Biochemist: A tryptophan stands out on one strand of this phage head-tail adaptor, with an antibody's heavy-chain loops gathered around it and basic side chains nearby.

The target is: MPLIQTGNLNQRIKFVRDTTVKDEDGQVVPTSTTILTCWASVQTQRLNDIKTSIGTALEGTLTFIIRYQQKSELTNDMKVRWNGKTFEIITITKGEFAKDFTTIIAKEVSK

The starting antibody Fv is: VH: QVQLVQSGAEVKKPGASVKVSCKAFGYTFIDHEIHWVRQAPGQGLEWVGWIQPEFGITNYAQKFQGRVTMTRDTSISTAYMELSRLRSDDTAVYYCARPPWDADYLEIWGQGTMVTVSS VL: DIQMTQSPSSVSASVGDRVTIACRASESIGNDLNWYQQRPGKAPQLLIYAITDLESGVPSRFSGSGSGTDFTLTINSLQPEDFATYYCQQDETDNFTFGGGTKLEIK

Folding the sequences together gives this model.
Amino acid sequence: MPLIQTGNLNQRIKFVRDTTVKDEDGQVVPTSTTILTCWASVQTQRLNDIKTSIGTALEGTLTFIIRYQQKSELTNDMKVRWNGKTFEIITITKGEFAKDFTTIIAKEVSK
Amino acid sequence: QVQLVQSGAEVKKPGASVKVSCKAFGYTFIDHEIHWVRQAPGQGLEWVGWIQPEFGITNYAQKFQGRVTMTRDTSISTAYMELSRLRSDDTAVYYCARPPWDADYLEIWGQGTMVTVSS
Amino acid sequence: DIQMTQSPSSVSASVGDRVTIACRASESIGNDLNWYQQRPGKAPQLLIYAITDLESGVPSRFSGSGSGTDFTLTINSLQPEDFATYYCQQDETDNFTFGGGTKLEIK
Repeated sequence: MPLIQTGNLNQRIKFVRDTTVKDEDGQVVPTSTTILTCWASVQTQRLNDIKTSIGTALEGTLTFIIRYQQKSELTNDMKVRWNGKTFEIITITKGEFAKDFTTIIAKEVSK
Repeated sequence: QVQLVQSGAEVKKPGASVKVSCKAFGYTFIDHEIHWVRQAPGQGLEWVGWIQPEFGITNYAQKFQGRVTMTRDTSISTAYMELSRLRSDDTAVYYCARPPWDADYLEIWGQGTMVTVSS
Repeated sequence: DIQMTQSPSSVSASVGDRVTIACRASESIGNDLNWYQQRPGKAPQLLIYAITDLESGVPSRFSGSGSGTDFTLTINSLQPEDFATYYCQQDETDNFTFGGGTKLEIK
């Protein structure tokens, strides 16, 4: 039985990187740079997984599942934009053997 | 070669509906959205919405919500846009366009379909 | 939703001139800014994506710049085929919006 079931890739997400640019006055300001946009499955923790994750780095995380083949290399310094919210990436796990999916575990950025 | 080929010009009366088709060639139809963009004579471009063809997920501009329906037939690689309760200010060229599978910029455009709404 | 404002609405220029076209977003859109060219009677064509990236086959005389809310399309050394209408467009949000367009006319 697989550890993660993929579901349908029916959610649109963006991978972004927080960067800086100079404005017209030469000031360095923060900006959000979109690296790629793709379809994903978004999976919440099941009740038993929530209990196990309390007090760990995985507490309150979502799992994003995307196709293995992507135009750009994904890195942990990126964030995920989904449903008007921003998520910090905790892990990126590529299915290198089967070359099927990439799994991203991420946690919503606190307001 | 990748291309989008649209149905021919339509003339309609106010209150009617129109259904424009967009047939895809040269790529895997279900991997890419189809966007619809219109342009009234002498006017700018106006985004109408998109359809994700694999699951039929749609997203419409608020202005068209309730009047536009986007559908597809994956067996013939064709997307459709239907606009109902037509008014004279719906007279426009309607384009379909496709982004890359991993971005949202509109890389491939159909030739356009002129829809004329007149009494 | 995000409003995209282009200026000027039209510009007259001669072959060989350098032209700039401005586009402003009502709120920050990161690098999610694209430029399209539309020649009379033709469908639009993608020119530039992600502010600065030229689509394949686009001549290097076209360039894009800007950040956040303020963006510029520059055409160096205008050619006859460049007389067209230019549109900016944001794809940051799910409700995509175009600028009003800038018509580039021969002087």

Numbering runs sequentially along each chain. What kind of evidence do we have?

Structural biologist: The structures and the effects on binding all come from computation, and none is an experimental result.

Biochemist: The first step is light E92Y, in CDR-L3. The glutamate forms a salt bridge with target R81, and its backbone hydrogen-bonds to target K14. Does the mutation improve complementarity?

Structural biologist: Yes, predicted binding improves, and this becomes the incumbent, the design that further mutations build on. Y92 lies against target R81 and bonds to it through the backbone, while light D32 picks up a salt bridge to that arginine. The ring probably offers R81 a broad surface to rest on.

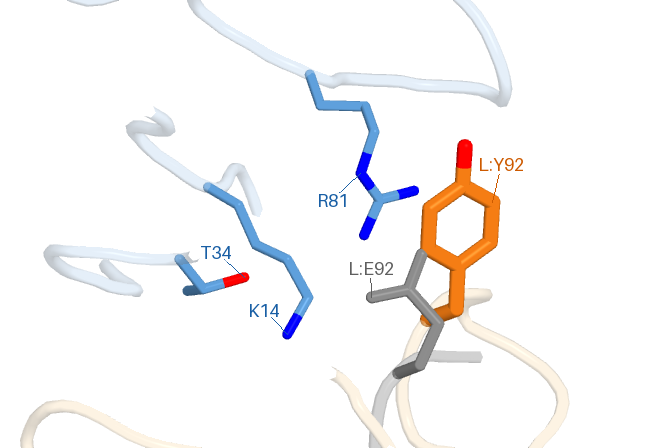
Light E92Y near target K14, T34 and R81, with the old side chain gray, the new one orange and target residues blue. The close-ups each come from a single predicted structure, whose polar contacts are dashed; the description keeps to bonds found in a majority of the models.

Biochemist: Heavy I57, in CDR-H2, rests against target N10. Is I57L a gain-of-affinity mutation?

Structural biologist: No, predicted affinity is about the same, so I57 stays. Leucine also touches N10, and reshaping the hydrocarbon seems to offer this polar residue nothing new.

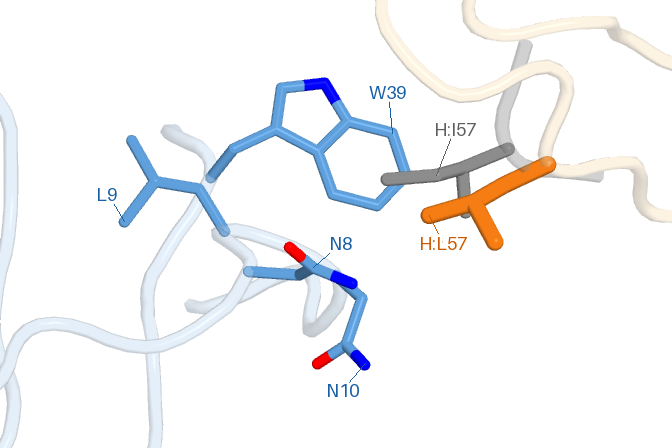
Heavy I57L with target N8, L9, N10 and W39.

Biochemist: Heavy W101, in CDR-H3, lies against target Q70 and K71. True or false: W101E would outperform the incumbent.

Structural biologist: True, it is predicted to bind better, and it is carried forward. The glutamate forms a salt bridge with K71. The gain could reflect that pairing, or simply the replacement of a bulky ring with a flexible polar side chain in polar surroundings.

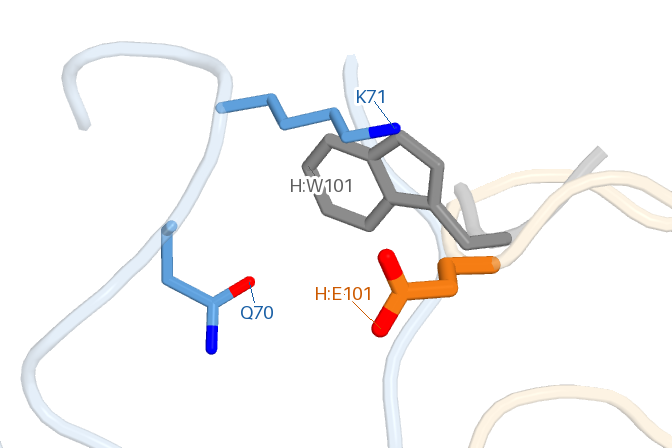
Heavy W101E with target Q70 and K71.

Biochemist: Light Y92 has its packing and backbone bond with target R81. Would Y92Q make the binder better?

Structural biologist: Probably not; it looks worse in the prediction, and tyrosine stays. Glutamine only grazes target K14 and R81, and the salt bridges from light D32 to R81 and light D91 to K14 disappear. The ring may help organize its neighbours.

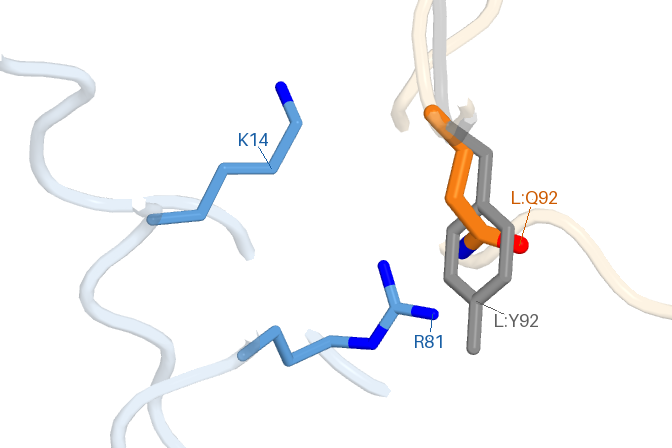
Light Y92Q with target K14 and R81.

Biochemist: Does light Y92N, replacing that same ring against target R81 with a shorter amide, improve the fit?

Structural biologist: No, modelled binding worsens, so the incumbent holds. Asparagine hardly reaches target K14 or R81, and light D91 again loses its bridge to K14. Apparently neither amide can supply the ring's packing.

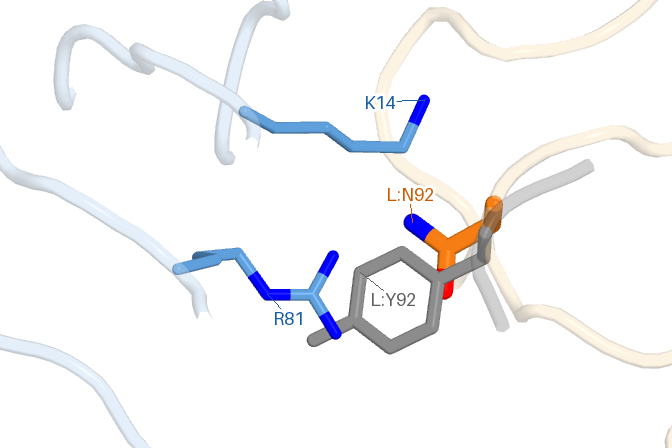
Light Y92N with target K14 and R81.

Biochemist: Back to heavy I57, against target N10. Does I57S raise affinity?

Structural biologist: Yes, computed affinity improves, and serine joins the incumbent. It hydrogen-bonds to the backbone of N10. Heavy Q52 gains a bond to the backbone of target L9 and contact with N10, and heavy F55 settles against target N8. Meanwhile heavy E33 loses a hydrogen bond to target W39, and light D32 its bridge to target R81. A small polar residue probably lets CDR-H2 sit more snugly.

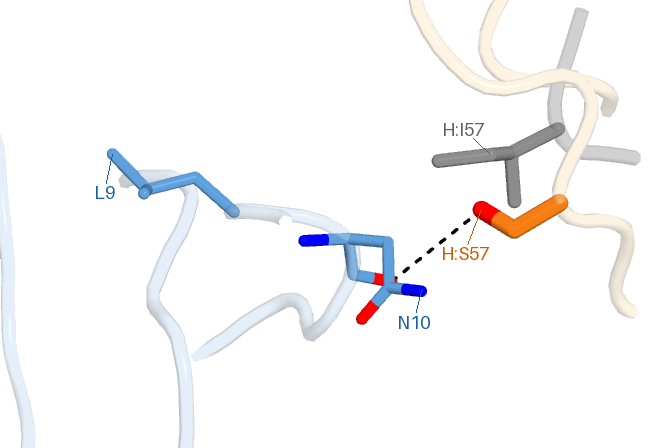
Heavy I57S with target L9 and N10.

Biochemist: Light D94, in CDR-L3, only brushes target N83. True or false: D94Q would bind better than the incumbent.

Structural biologist: False, the two are predicted to tie, and D94 stays. Glutamine reaches target R12, and light D32 regains its bridge to target R81, but these contacts bring no evident net benefit.

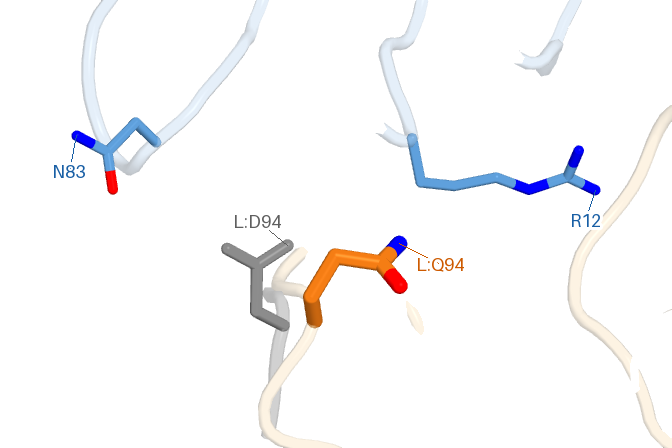
Light D94Q with target R12 and N83.

Biochemist: In the current incumbent, heavy E101 makes just a backbone hydrogen bond to target R12. Would reversing its charge with E101R help?

Structural biologist: Probably not; predicted binding looks unchanged, so E101 remains. Arginine keeps the backbone bond, and heavy D102 gains a salt bridge with target K71. This suggests the earlier gain owes more to removing tryptophan than to adding negative charge.

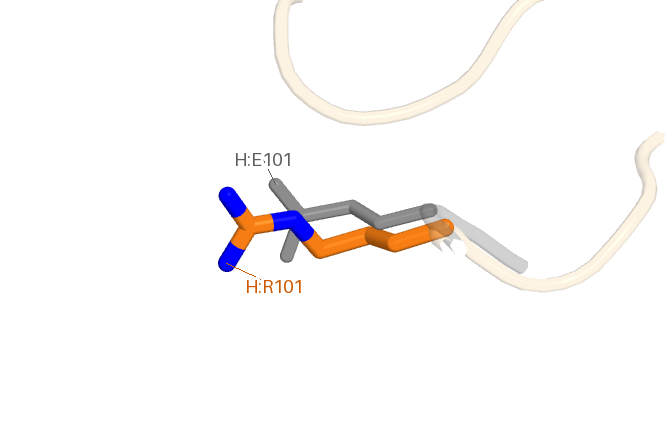
Heavy E101R, with no target residue close enough to be drawn.

Biochemist: Light G30, in CDR-L1, makes glancing contact with target T31 and S32. Does G30Y improve complementarity?

Structural biologist: No, predicted binding is far worse, and glycine stays. Tyrosine presses against both residues, but light N31 loses its backbone-to-backbone hydrogen bond with target S32. The added bulk, or the loss of glycine's flexibility, probably disturbs the close approach of the two backbones.

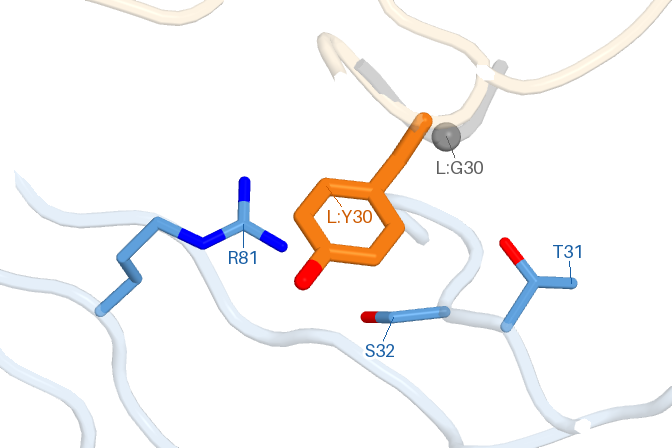
Light G30Y with target T31, S32 and R81.

Biochemist: The next step is light D94A, trimming the aspartate that skims target N83. Is that a gain in affinity?

Structural biologist: No, it reduces predicted affinity and is dropped. Alanine makes no lasting contact with the target. The contacts don't explain the loss, though the tie with glutamine hints that polarity matters here.

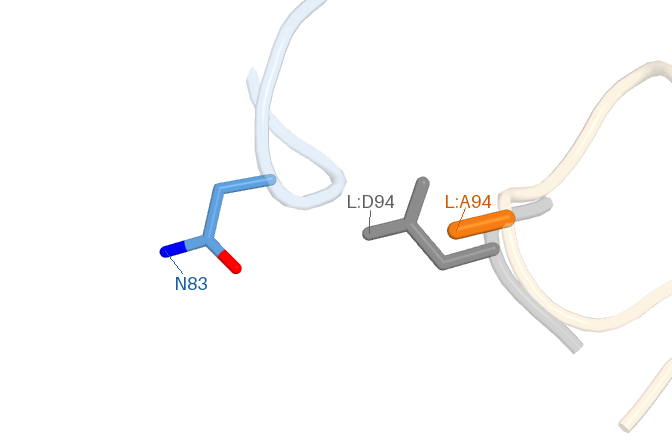
Light D94A with target N83.

Biochemist: True or false: heavy E101Q, removing the charge where the backbone bonds to target R12, would beat the incumbent.

Structural biologist: False, they are expected to tie, and E101 is kept. The backbone bond persists. Negative, positive and neutral polar side chains fare alike, as would suit a contact made by the main chain.

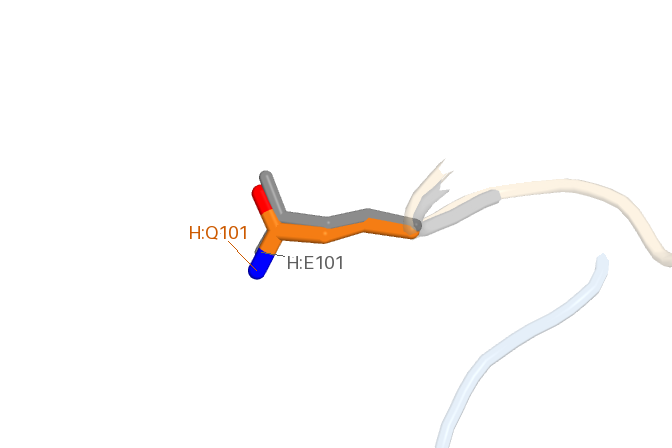
Heavy E101Q, with no target residue near enough to be shown.

Biochemist: Light D32, in CDR-L1, forms a salt bridge with target K14 and a hydrogen bond with target T34. Would D32H make a better binder?

Structural biologist: Probably not; it looks far worse in the prediction, so aspartate stays. Histidine touches both residues and still bonds to T34, but the salt bridge is gone. Light D91 also loses its bridge to K14, and heavy D102 loses its backbone pairing with target T37 while gaining a bridge to target K71. K14 likely needs a negative partner here, and the disruption seems to spread across both antibody chains.

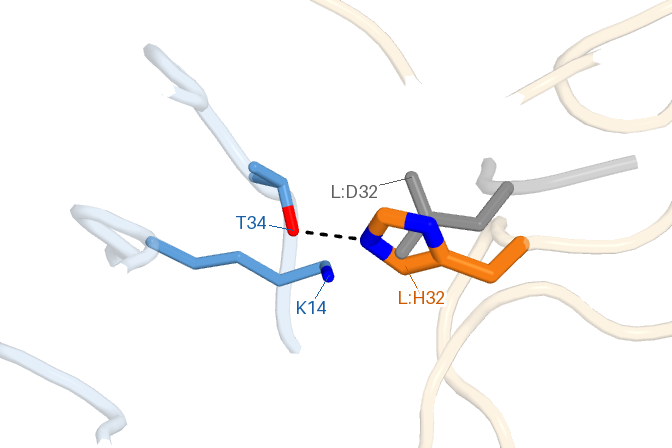
Light D32H with target K14 and T34.

Biochemist: Heavy E33, in CDR-H1, has a salt bridge to target R12 and leans on the target's tryptophan, W39. Does E33Y improve the fit?

Structural biologist: No, modelled binding is essentially unchanged, and E33 stays. Tyrosine lies against both R12 and W39, so packing may make up for the lost charge pair.

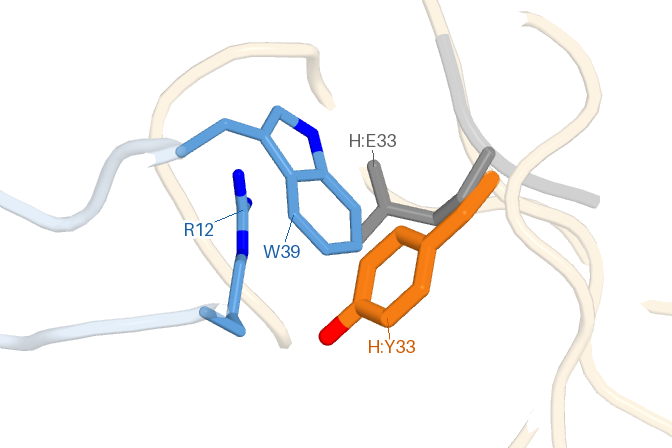
Heavy E33Y with target R12 and W39.

Biochemist: Heavy E33D shortens that same acid beside target R12 and W39. Is it a gain-of-affinity mutation?

Structural biologist: No, computed affinity is about level, and the incumbent stands. Aspartate keeps the W39 contact without the R12 bridge. That bridge seems dispensable, perhaps because heavy D104 also pairs with R12.

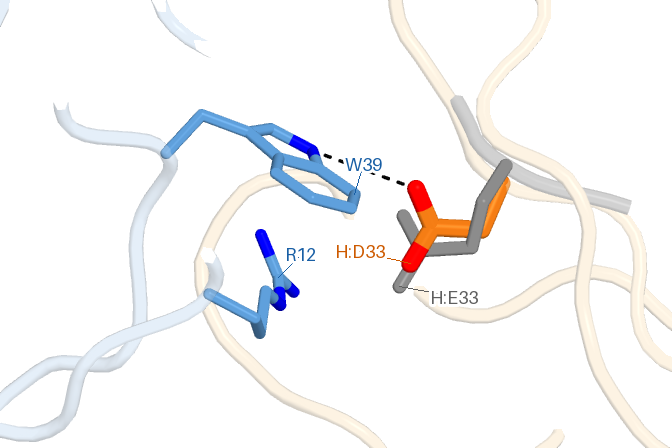
Heavy E33D with target R12 and W39.

Biochemist: Heavy S57 hydrogen-bonds to the backbone of target N10. True or false: S57T would outperform the incumbent.

Structural biologist: False, the prediction is a tie, so serine stays. Threonine rests against N10 without that bond, suggesting that being small and polar matters more than the bond itself.

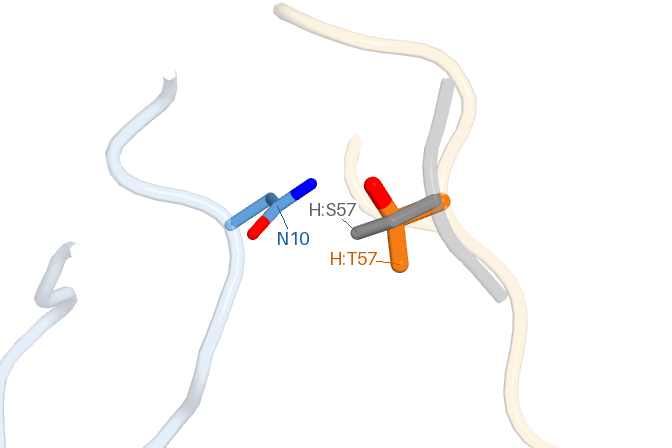
Heavy S57T with target N10.

Biochemist: Which design comes out best overall?

Structural biologist: The one with heavy I57S/W101E and light E92Y. It is predicted to bind far better than the start, with moderate confidence in the modelled interface.

Its sequences are: VH: QVQLVQSGAEVKKPGASVKVSCKAFGYTFIDHEIHWVRQAPGQGLEWVGWIQPEFGSTNYAQKFQGRVTMTRDTSISTAYMELSRLRSDDTAVYYCARPPEDADYLEIWGQGTMVTVSS VL: DIQMTQSPSSVSASVGDRVTIACRASESIGNDLNWYQQRPGKAPQLLIYAITDLESGVPSRFSGSGSGTDFTLTINSLQPEDFATYYCQQDYTDNFTFGGGTKLEIK

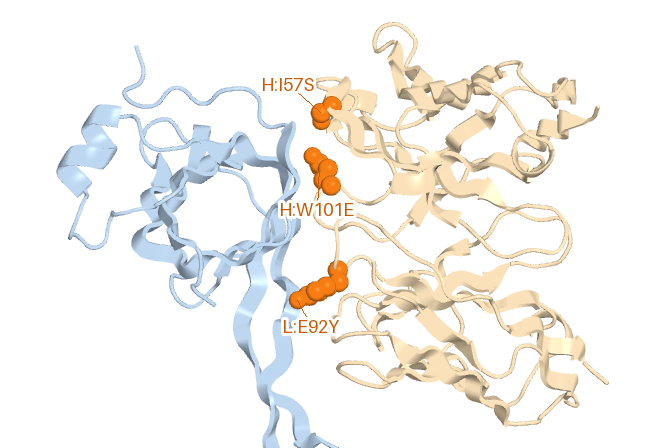
The whole final complex, with the target pale blue, the binder pale orange and side chains that differ from the start as orange spheres.

Biochemist: So what does this target want from a binder?

Structural biologist: The predictions favor an acid at light 32, facing target K14 alongside light D91, and a tyrosine at light 92 against target R81. They favor serine or threonine at heavy 57 beside target N10, and glycine at light 30, next to where the backbones pair. Heavy 101 accepts flexible polar residues of any charge tried, light 94 takes aspartate or glutamine, and heavy 33 tolerates either acid or tyrosine, each touching target W39.

The modelled interface also includes heavy W50 and Q52 on target W39, heavy F55 along target N8 to N10, and heavy E54 and D104 paired with target R67 and R12 respectively, though no step varies these.

The predictions argue against bulk at light 30 and histidine at light 32 above all, and also against amides at light 92, alanine at light 94, larger hydrophobic residues at heavy 57 and tryptophan at heavy 101.